A glutamate on one of the target's helices stood out at this site, an acidic side chain among largely nonpolar neighbours, with serines of the starting binder hydrogen-bonded to it. The target was a bacterial nitroreductase domain-containing protein, and the binder was a helical miniprotein of 67 residues. All structures here were computed rather than measured, so every effect on binding is a prediction.

Target sequence: MNVMHTMRRTYSTAKKFLIRQIPSADAKHILESYLALPDKSNDPVQINELFARLLASAQNANMKASVIGGSIDGIDNLGKALFSFNPRKVEKTFSNDPGSLLKHIVKTLKPRGQIRKTPRSIWPKYCKTILSSAAFFGQFKGGNDFYAWANHLYKDQRSMAALPMILAAEVEGIGYPLACDFLKELGFVDYGKPDVHVIQIFVGIGLCEQGASPYHIQKIISQIASAAGVSSYNVDKLFWLIGSGRFYNHPEIGNNGLIGRNKDKFIAEFNA

Starting binder: DIEAWIKSLSRLSPKSLHVLLREQKDDEGIEIDEAYRNLTEDDIRNMSDEELERLRYDIAEAFERLR

Folding the sequences together gives this model.
Amino acid sequence: MNVMHTMRRTYSTAKKFLIRQIPSADAKHILESYLALPDKSNDPVQINELFARLLASAQNANMKASVIGGSIDGIDNLGKALFSFNPRKVEKTFSNDPGSLLKHIVKTLKPRGQIRKTPRSIWPKYCKTILSSAAFFGQFKGGNDFYAWANHLYKDQRSMAALPMILAAEVEGIGYPLACDFLKELGFVDYGKPDVHVIQIFVGIGLCEQGASPYHIQKIISQIASAAGVSSYNVDKLFWLIGSGRFYNHPEIGNNGLIGRNKDKFIAEFNA
Amino acid sequence: DIEAWIKSLSRLSPKSLHVLLREQKDDEGIEIDEAYRNLTEDDIRNMSDEELERLRYDIAEAFERLR
Repeated sequence: MNVMHTMRRTYSTAKKFLIRQIPSADAKHILESYLALPDKSNDPVQINELFARLLASAQNANMKASVIGGSIDGIDNLGKALFSFNPRKVEKTFSNDPGSLLKHIVKTLKPRGQIRKTPRSIWPKYCKTILSSAAFFGQFKGGNDFYAWANHLYKDQRSMAALPMILAAEVEGIGYPLACDFLKELGFVDYGKPDVHVIQIFVGIGLCEQGASPYHIQKIISQIASAAGVSSYNVDKLFWLIGSGRFYNHPEIGNNGLIGRNKDKFIAEFNA
Repeated sequence: DIEAWIKSLSRLSPKSLHVLLREQKDDEGIEIDEAYRNLTEDDIRNMSDEELERLRYDIAEAFERLR
């Protein structure tokens, strides 16, 4: 059985399965409302704003709340220490010296709470995120240059999964899922957020091994999407809904939108 | 288009090239030159311009040969 046939059958089987699980006479319509691509502008954002947005997203990495932002009365106040979020000025002033940057932030913003300076502490780690992000964004001539580069990778099914991985590698403290979210907010909307629900289903139906990287999972999503003639966003959302059972826009079905987690049932039925 | 891939890869740090190389080692149907199997990030950082261009080409080729 060739790969394209297997991927197309995987999609069609999953979609038919989920429609049967939705407790509504309108199940197909309800499902389609989640599978549609978001309507998000892809107009180029200026490079300083890209830098600011990435840093705002990164403050929440591995944290429950906006700890960094909360200590300085809002994450936008970083601009006072970062030359209005100018990546080239940040790199020129601090180079690859997180300690110098941290000293400057403490003097300029006076963050609340104890500021630990060991390398694993919140602020020293975040300073590394700031400097690596500045180095990355500083190489682009402006927002149009970044979007041209990103679109080249994004518009090819074979390379689109690599774009979030490149961002995660270039910017310290950014994981693959956060990189996907960042890109989606910029209008590169055709990414899933490969989470435990999707990963566990793919392992259970034999599409990948346990421990596959988020990059590899996104490649599988894109392969299914290509074979089925749908978006990667569509595929990710479909499997996420099978796993999570969370129809957040339809509180009238199930238990306030929760129809139950159907991962195990789907895996058993797919493998039968 | 391999030429477009090579241009895109020229913007990447040694760390990102190392990550891409590592992920290509795990892809089915993609053969990686044995010389690359044990490369570190520092090895890539120390490459000549010629060696680095060859690495970019080999990574780009791996992306183009999906099965």

That glutamate was Glu170, and its binder partners were Ser13 and Ser16. The binder's second helix lay along target Met165 and Ala169, its first helix reached target Trp149 and the surrounding residues, and its fourth met target Arg158 and Ala162.

The first candidate, Arg11→Gly in the binder's first helix, was predicted to weaken binding. The arginine had rested against target Phe140 and Trp149, formed a salt bridge with Asp145 and made a backbone hydrogen bond to Gln139. With glycine, the binder could not be placed reliably. Losing the side chain and loosening the helix may both have contributed.

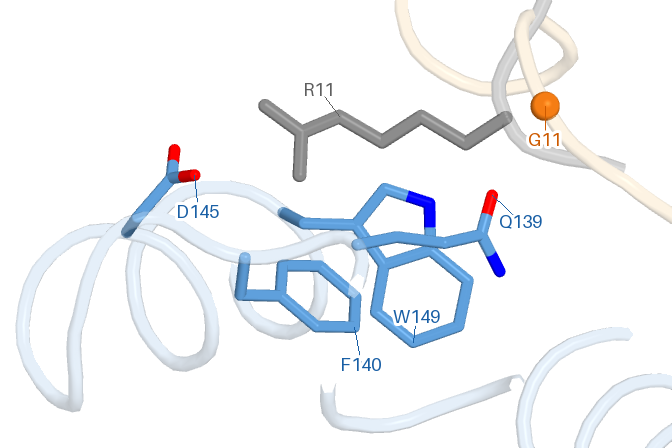
Binder Arg11→Gly, with the old side chain in gray, the new residue in orange, and target Gln139, Phe140, Asp145 and Trp149 in blue. These views use one predicted model apiece and draw its polar contacts as dashes; a bond that most other predictions lack is treated as absent in the text.

With Arg11→Gln, predicted affinity was lower than for the starting design. Glutamine is polar and suits a helix, but it is shorter than arginine and has no charge to pair with target Asp145. No dependable bound arrangement emerged, so its own contacts could not be judged.

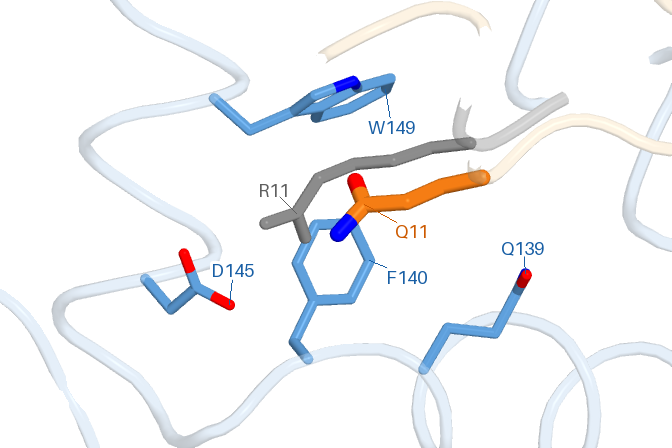
Binder Arg11→Gln beside target Gln139, Phe140, Asp145 and Trp149.

Arg11→Val left predicted affinity about the same. Valine kept the backbone hydrogen bond to target Gln139 and the contact with Trp149, while giving up Phe140 and the salt bridge to Asp145. The charge pair therefore seemed dispensable, although the contacts did not explain why valine was tolerated and glutamine was not. The starting sequence remained the working design.

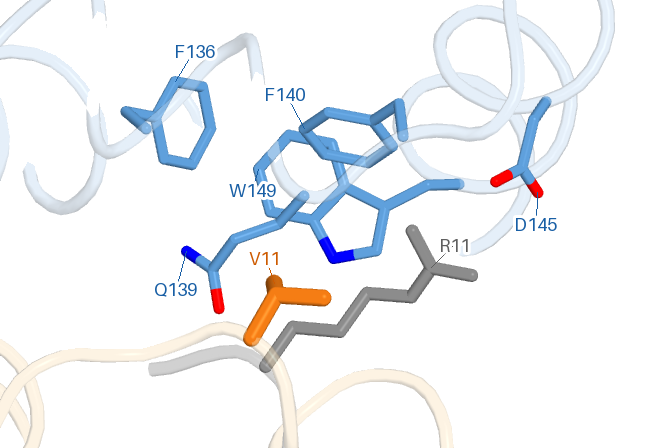
Binder Arg11→Val among target Phe136, Gln139, Phe140, Asp145 and Trp149.

In the binder's fourth helix, Glu64→Gln made the modelled interaction stronger. The glutamate's salt bridge with target Arg158 gave way to a backbone hydrogen bond with the same residue, and elsewhere binder Gln24 lost its hydrogen bond to target Tyr215. These changes did not readily explain a gain, though a neutral amide may cost less than a carboxylate to draw partly out of water. Gln64 was carried into the working design.

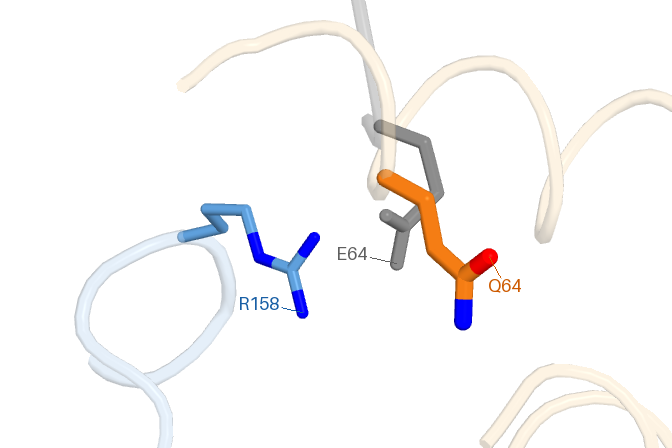
Binder Glu64→Gln next to target Arg158.

Ser16→His, in the binder's second helix, sharply decreased predicted affinity. Serine had sat against target Glu170 and hydrogen-bonded to it, whereas the histidine candidate found no convincing position on the target. Histidine can also form hydrogen bonds, so the likelier problem was the bulk of its ring where the binder and target helices came close. Serine stayed.

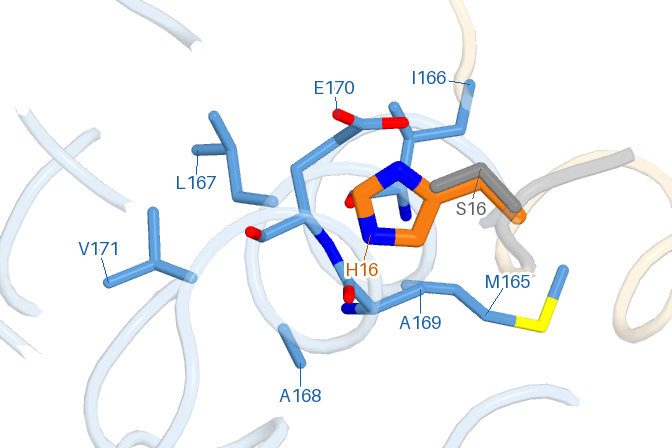
Binder Ser16→His, laid onto the earlier design's pose, with target residues Met165 through Val171.

Asp27→Tyr, in the loop after the binder's second helix, was predicted to weaken binding. Aspartate had formed a salt bridge with target Lys219, and tyrosine instead lay against Tyr215, His216 and Lys219. The hydrogen bond from binder Glu23 to target Ser213 disappeared, as did the backbone bond between binder Gln64 and target Arg158. Broader packing apparently did not repay the lost polar interactions, and the edit was dropped.

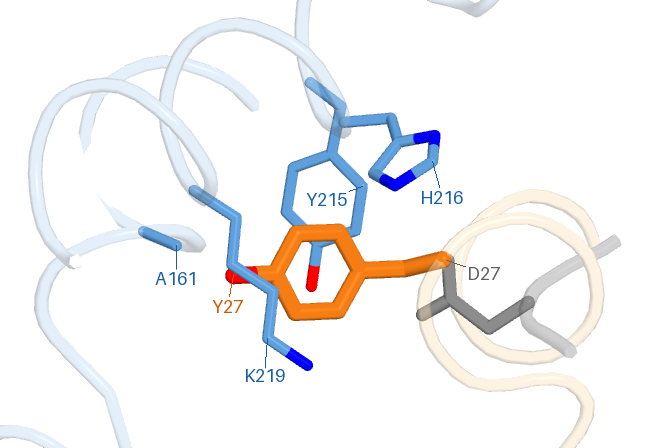
Binder Asp27→Tyr, with the old binder laid onto the new pose, near target Ala161, Tyr215, His216 and Lys219.

Predicted affinity hardly moved with Trp5→Met in the binder's first helix. Tryptophan had touched target Leu153 and Ser159. Methionine kept Leu153 and added a backbone hydrogen bond to His152, while binder Phe63 gained contact with target Arg158. A flexible nonpolar chain seemed an even trade for the ring in this setting, and the working design kept Trp5.

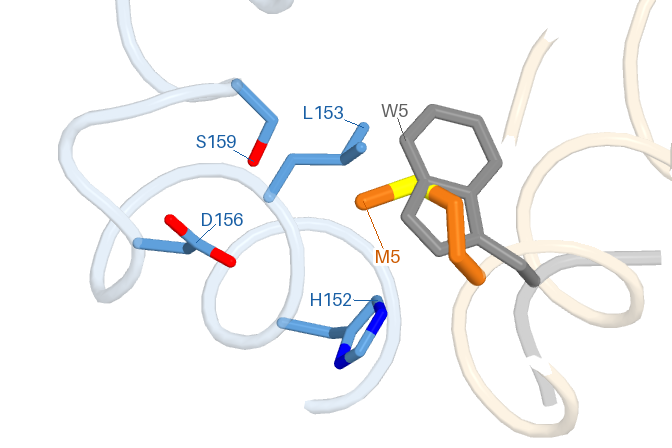
Binder Trp5→Met with target His152, Leu153, Asp156 and Ser159.

Ser13→Gly, in the loop between the binder's first and second helices, gave a weaker modelled interaction. The backbone hydrogen bond to target Glu170 survived, but the one from the serine hydroxyl was gone. Binder Arg11 also lost the packing against target Gln139 that it had in the working design, and binder Glu23 lost its bond to target Ser213. The hydroxyl probably helped to anchor a loop that glycine would make more mobile. Ser13 was retained.

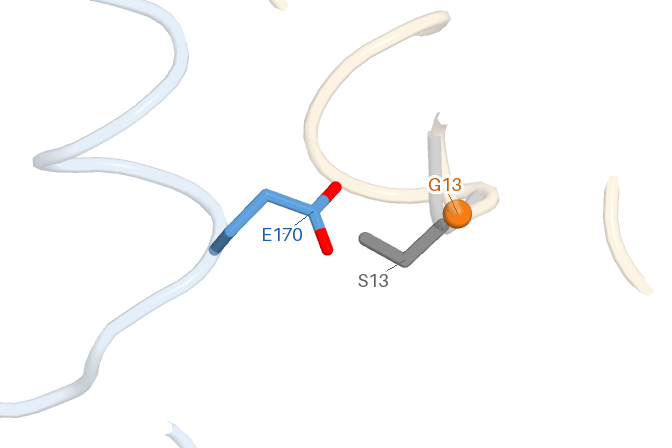
Binder Ser13→Gly beside target Glu170.

The Trp5→His candidate was about level with the working design in predicted affinity. Its smaller, more polar ring no longer reached target Leu153, but stayed against Ser159 and formed a hydrogen bond with it. That bond may have offset the lost nonpolar contact. The edit was not adopted.

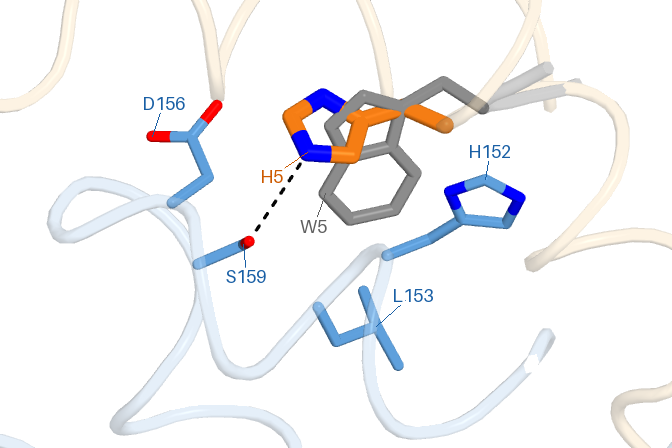
Binder Trp5→His near target His152, Leu153, Asp156 and Ser159.

With Lys15→Met in the binder's second helix, predicted affinity was far lower. Lysine had leaned on target Ala169, and its replacement left no trustworthy model of the complex. Methionine should be able to supply similar packing, so that contact did not account for the result. The positive charge might have mattered, either near target Glu170 or within the binder itself. Lysine stayed in place.

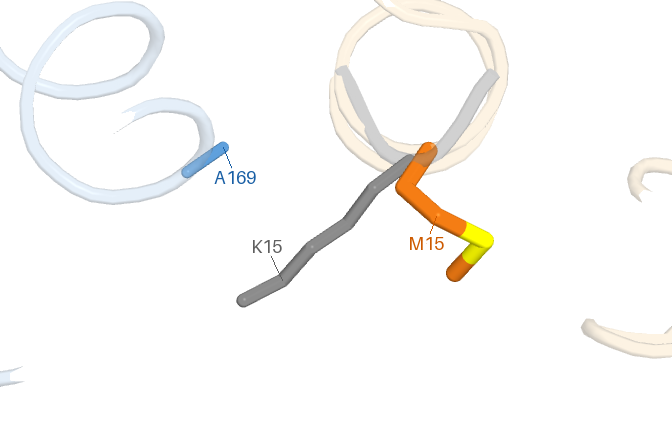
Binder Lys15→Met next to target Ala169.

Arg11→Lys decreased predicted affinity. Lysine preserved the salt bridge to target Asp145, the backbone hydrogen bond to Gln139 and the packing against Phe140 and Trp149, losing only the packing against Gln139. Arginine's flat guanidinium group may have fitted this aromatic patch better than an amine did. Taken with the tolerated valine, this suggested that shape mattered more here than charge alone, and Arg11 was kept.

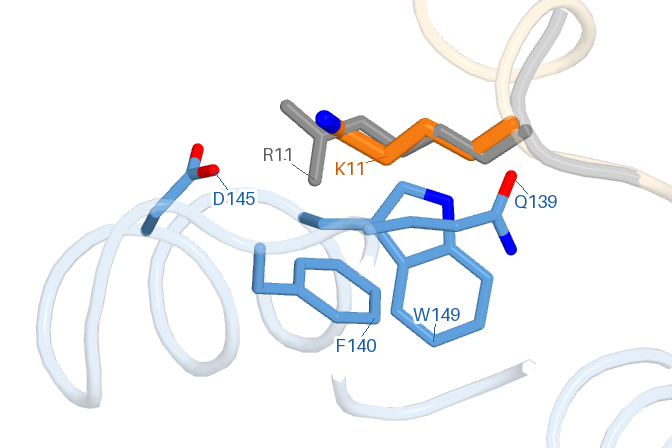
Binder Arg11→Lys with target Gln139, Phe140, Asp145 and Trp149.

Ser16→Ala was predicted to strengthen binding greatly. Alanine still sat against target Glu170 but could not hydrogen-bond to it as serine had. Further away, binder Trp5 left target Leu153, settled against Asp156 and Arg158, and gained a hydrogen bond to Ser159. Alanine favors a helix more than serine does, and its methyl group plausibly suited the tight, partly nonpolar space near target Ile166 and Ala169, while binder Ser13 still supplied Glu170 with a polar partner. How much of the gain was local and how much came through the shift at Trp5 could not be separated. The working design now carried both Ala16 and Gln64.

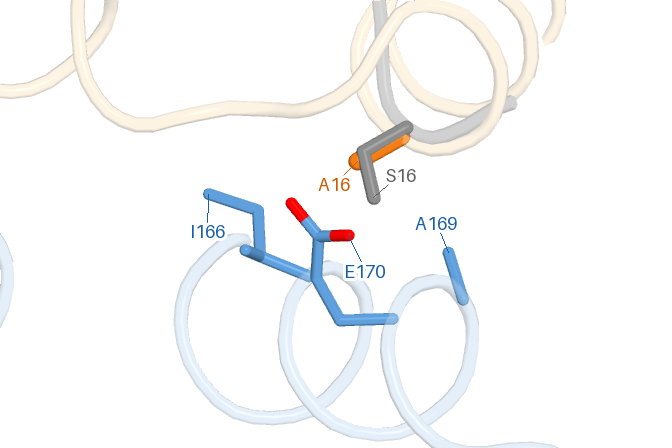
Binder Ser16→Ala among target Ile166, Ala169 and Glu170.

Applied to this working design, Trp5→Met made the modelled interaction weaker. Methionine touched target His152 and Leu153, replacing tryptophan's packing against Asp156, Arg158 and Ser159 and its hydrogen bond to Ser159. Binder Gln24 regained its bond to target Tyr215, which did not make up the difference. The same edit had been neutral before Ala16 arrived, probably because tryptophan then had less hold on the target loop. Trp5 remained.

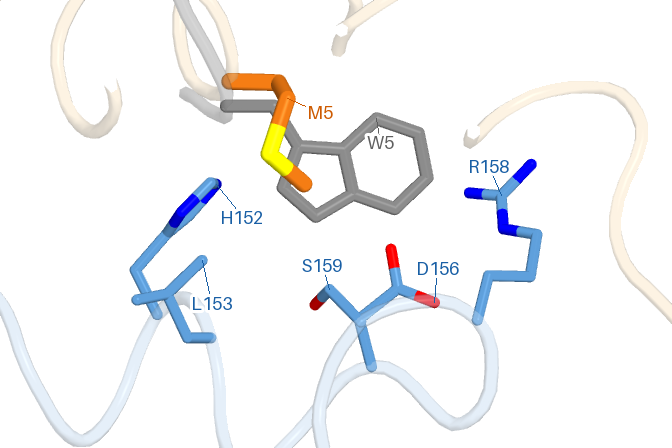
Binder Trp5→Met beside target His152, Leu153, Asp156, Arg158 and Ser159.

For Arg11→Tyr, predicted affinity was lower. Tyrosine maintained the packing against target Gln139, Phe140 and Trp149 and the backbone bond to Gln139, but met Asp145 with a hydrogen bond in place of the salt bridge. Along the same helix, binder Trp5 gained target His152 while losing its Arg158 contact and Ser159 hydrogen bond, and binder Ser8 came away from target Leu153. Accommodating the rigid ring may have disturbed the seating of the whole helix. The edit was set aside.

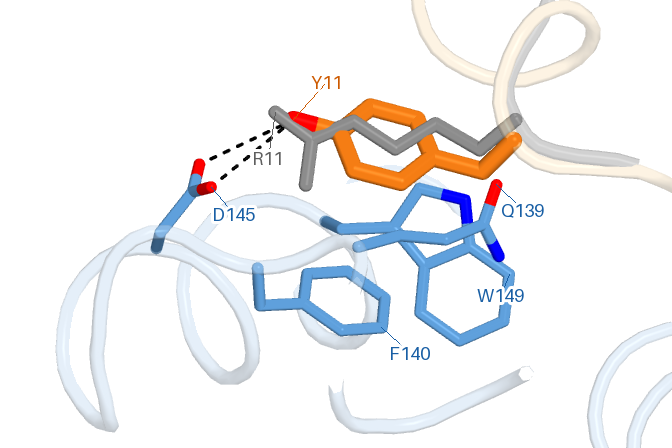
Binder Arg11→Tyr near target Gln139, Phe140, Asp145 and Trp149.

Val19→Met, in the binder's second helix, made no appreciable difference to predicted affinity. Both side chains rested on target Met165 and Ala169. Elsewhere, binder Trp5 exchanged its contact with target Arg158 for a hydrogen bond to the backbone of His152, and binder Glu23 and Phe63 picked up target His216 and Leu153, respectively. The patch appeared to accept a longer nonpolar chain without rewarding it, and Val19 stayed.

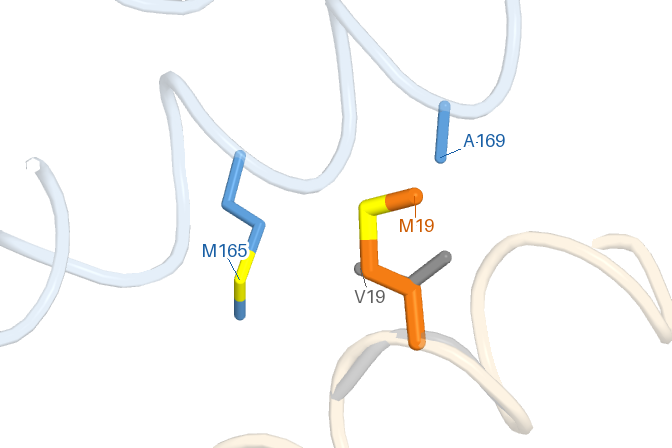
Binder Val19→Met with target Met165 and Ala169.

Ala16→Tyr made the modelled interaction much weaker. Alanine had fitted against target Glu170, but with tyrosine the binder's placement became uncertain. This echoed the histidine candidate and supported the inference that the gap between the helices had room only for a small side chain. Alanine was retained.

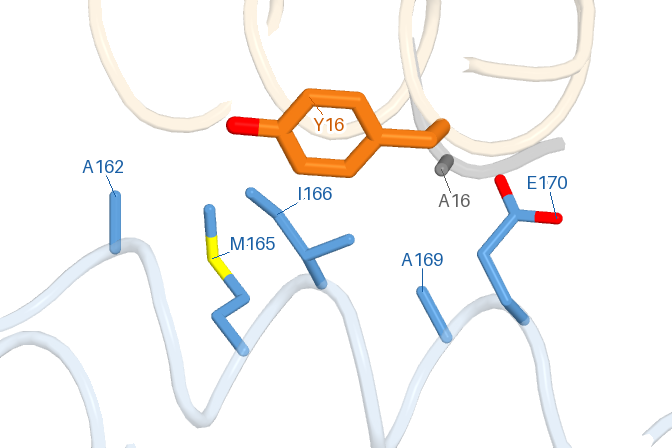
Binder Ala16→Tyr among target Ala162, Met165, Ile166, Ala169 and Glu170.

The best design overall was Ser16→Ala/Glu64→Gln. Its predicted affinity was far higher than that of the starting binder, and its interface was modelled with confidence.

Final binder: DIEAWIKSLSRLSPKALHVLLREQKDDEGIEIDEAYRNLTEDDIRNMSDEELERLRYDIAEAFQRLR

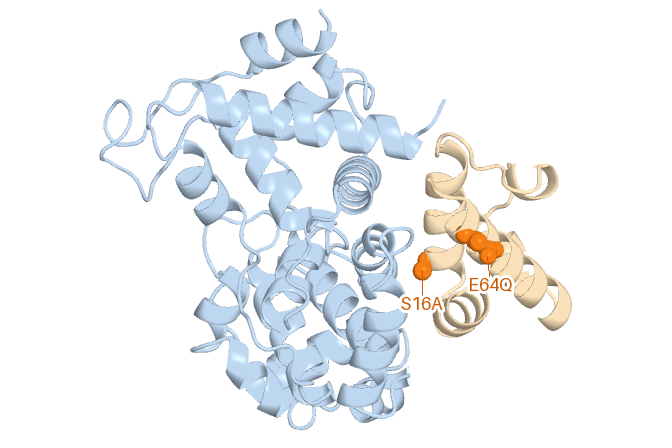
The whole final complex, with the target in pale blue, the binder in pale orange, and the side chains from Ser16→Ala/Glu64→Gln as orange spheres.

The predictions favored a binder helix lying close against the target stretch from Met165 to Glu170. Binder position 16 needed a small side chain, with alanine much preferred to serine, while Ser13 provided the hydroxyl for target Glu170. Lysine was strongly favored over methionine at binder position 15, for reasons the contacts left open, and position 19 accepted either valine or methionine. Binder Leu12, Leu20 and Phe63 supplied further nonpolar packing against target Ile166, Met165 and Ala162, respectively, but were never varied.

Around that core, the predictions favored binder Trp5 against the target loop from Asp156 to Ser159 once Ala16 was present, an acidic Asp27 facing target Lys219, and a neutral Gln64 beside target Arg158. At binder position 11, over target Trp149, nothing tried surpassed arginine, and only valine matched it, in the starting design. The edits to avoid, as modelled, were above all bulky rings at binder position 16 and methionine at 15, followed by glycine at 13, tyrosine at 27, methionine at 5 alongside Ala16, and glycine, glutamine, lysine or tyrosine at 11.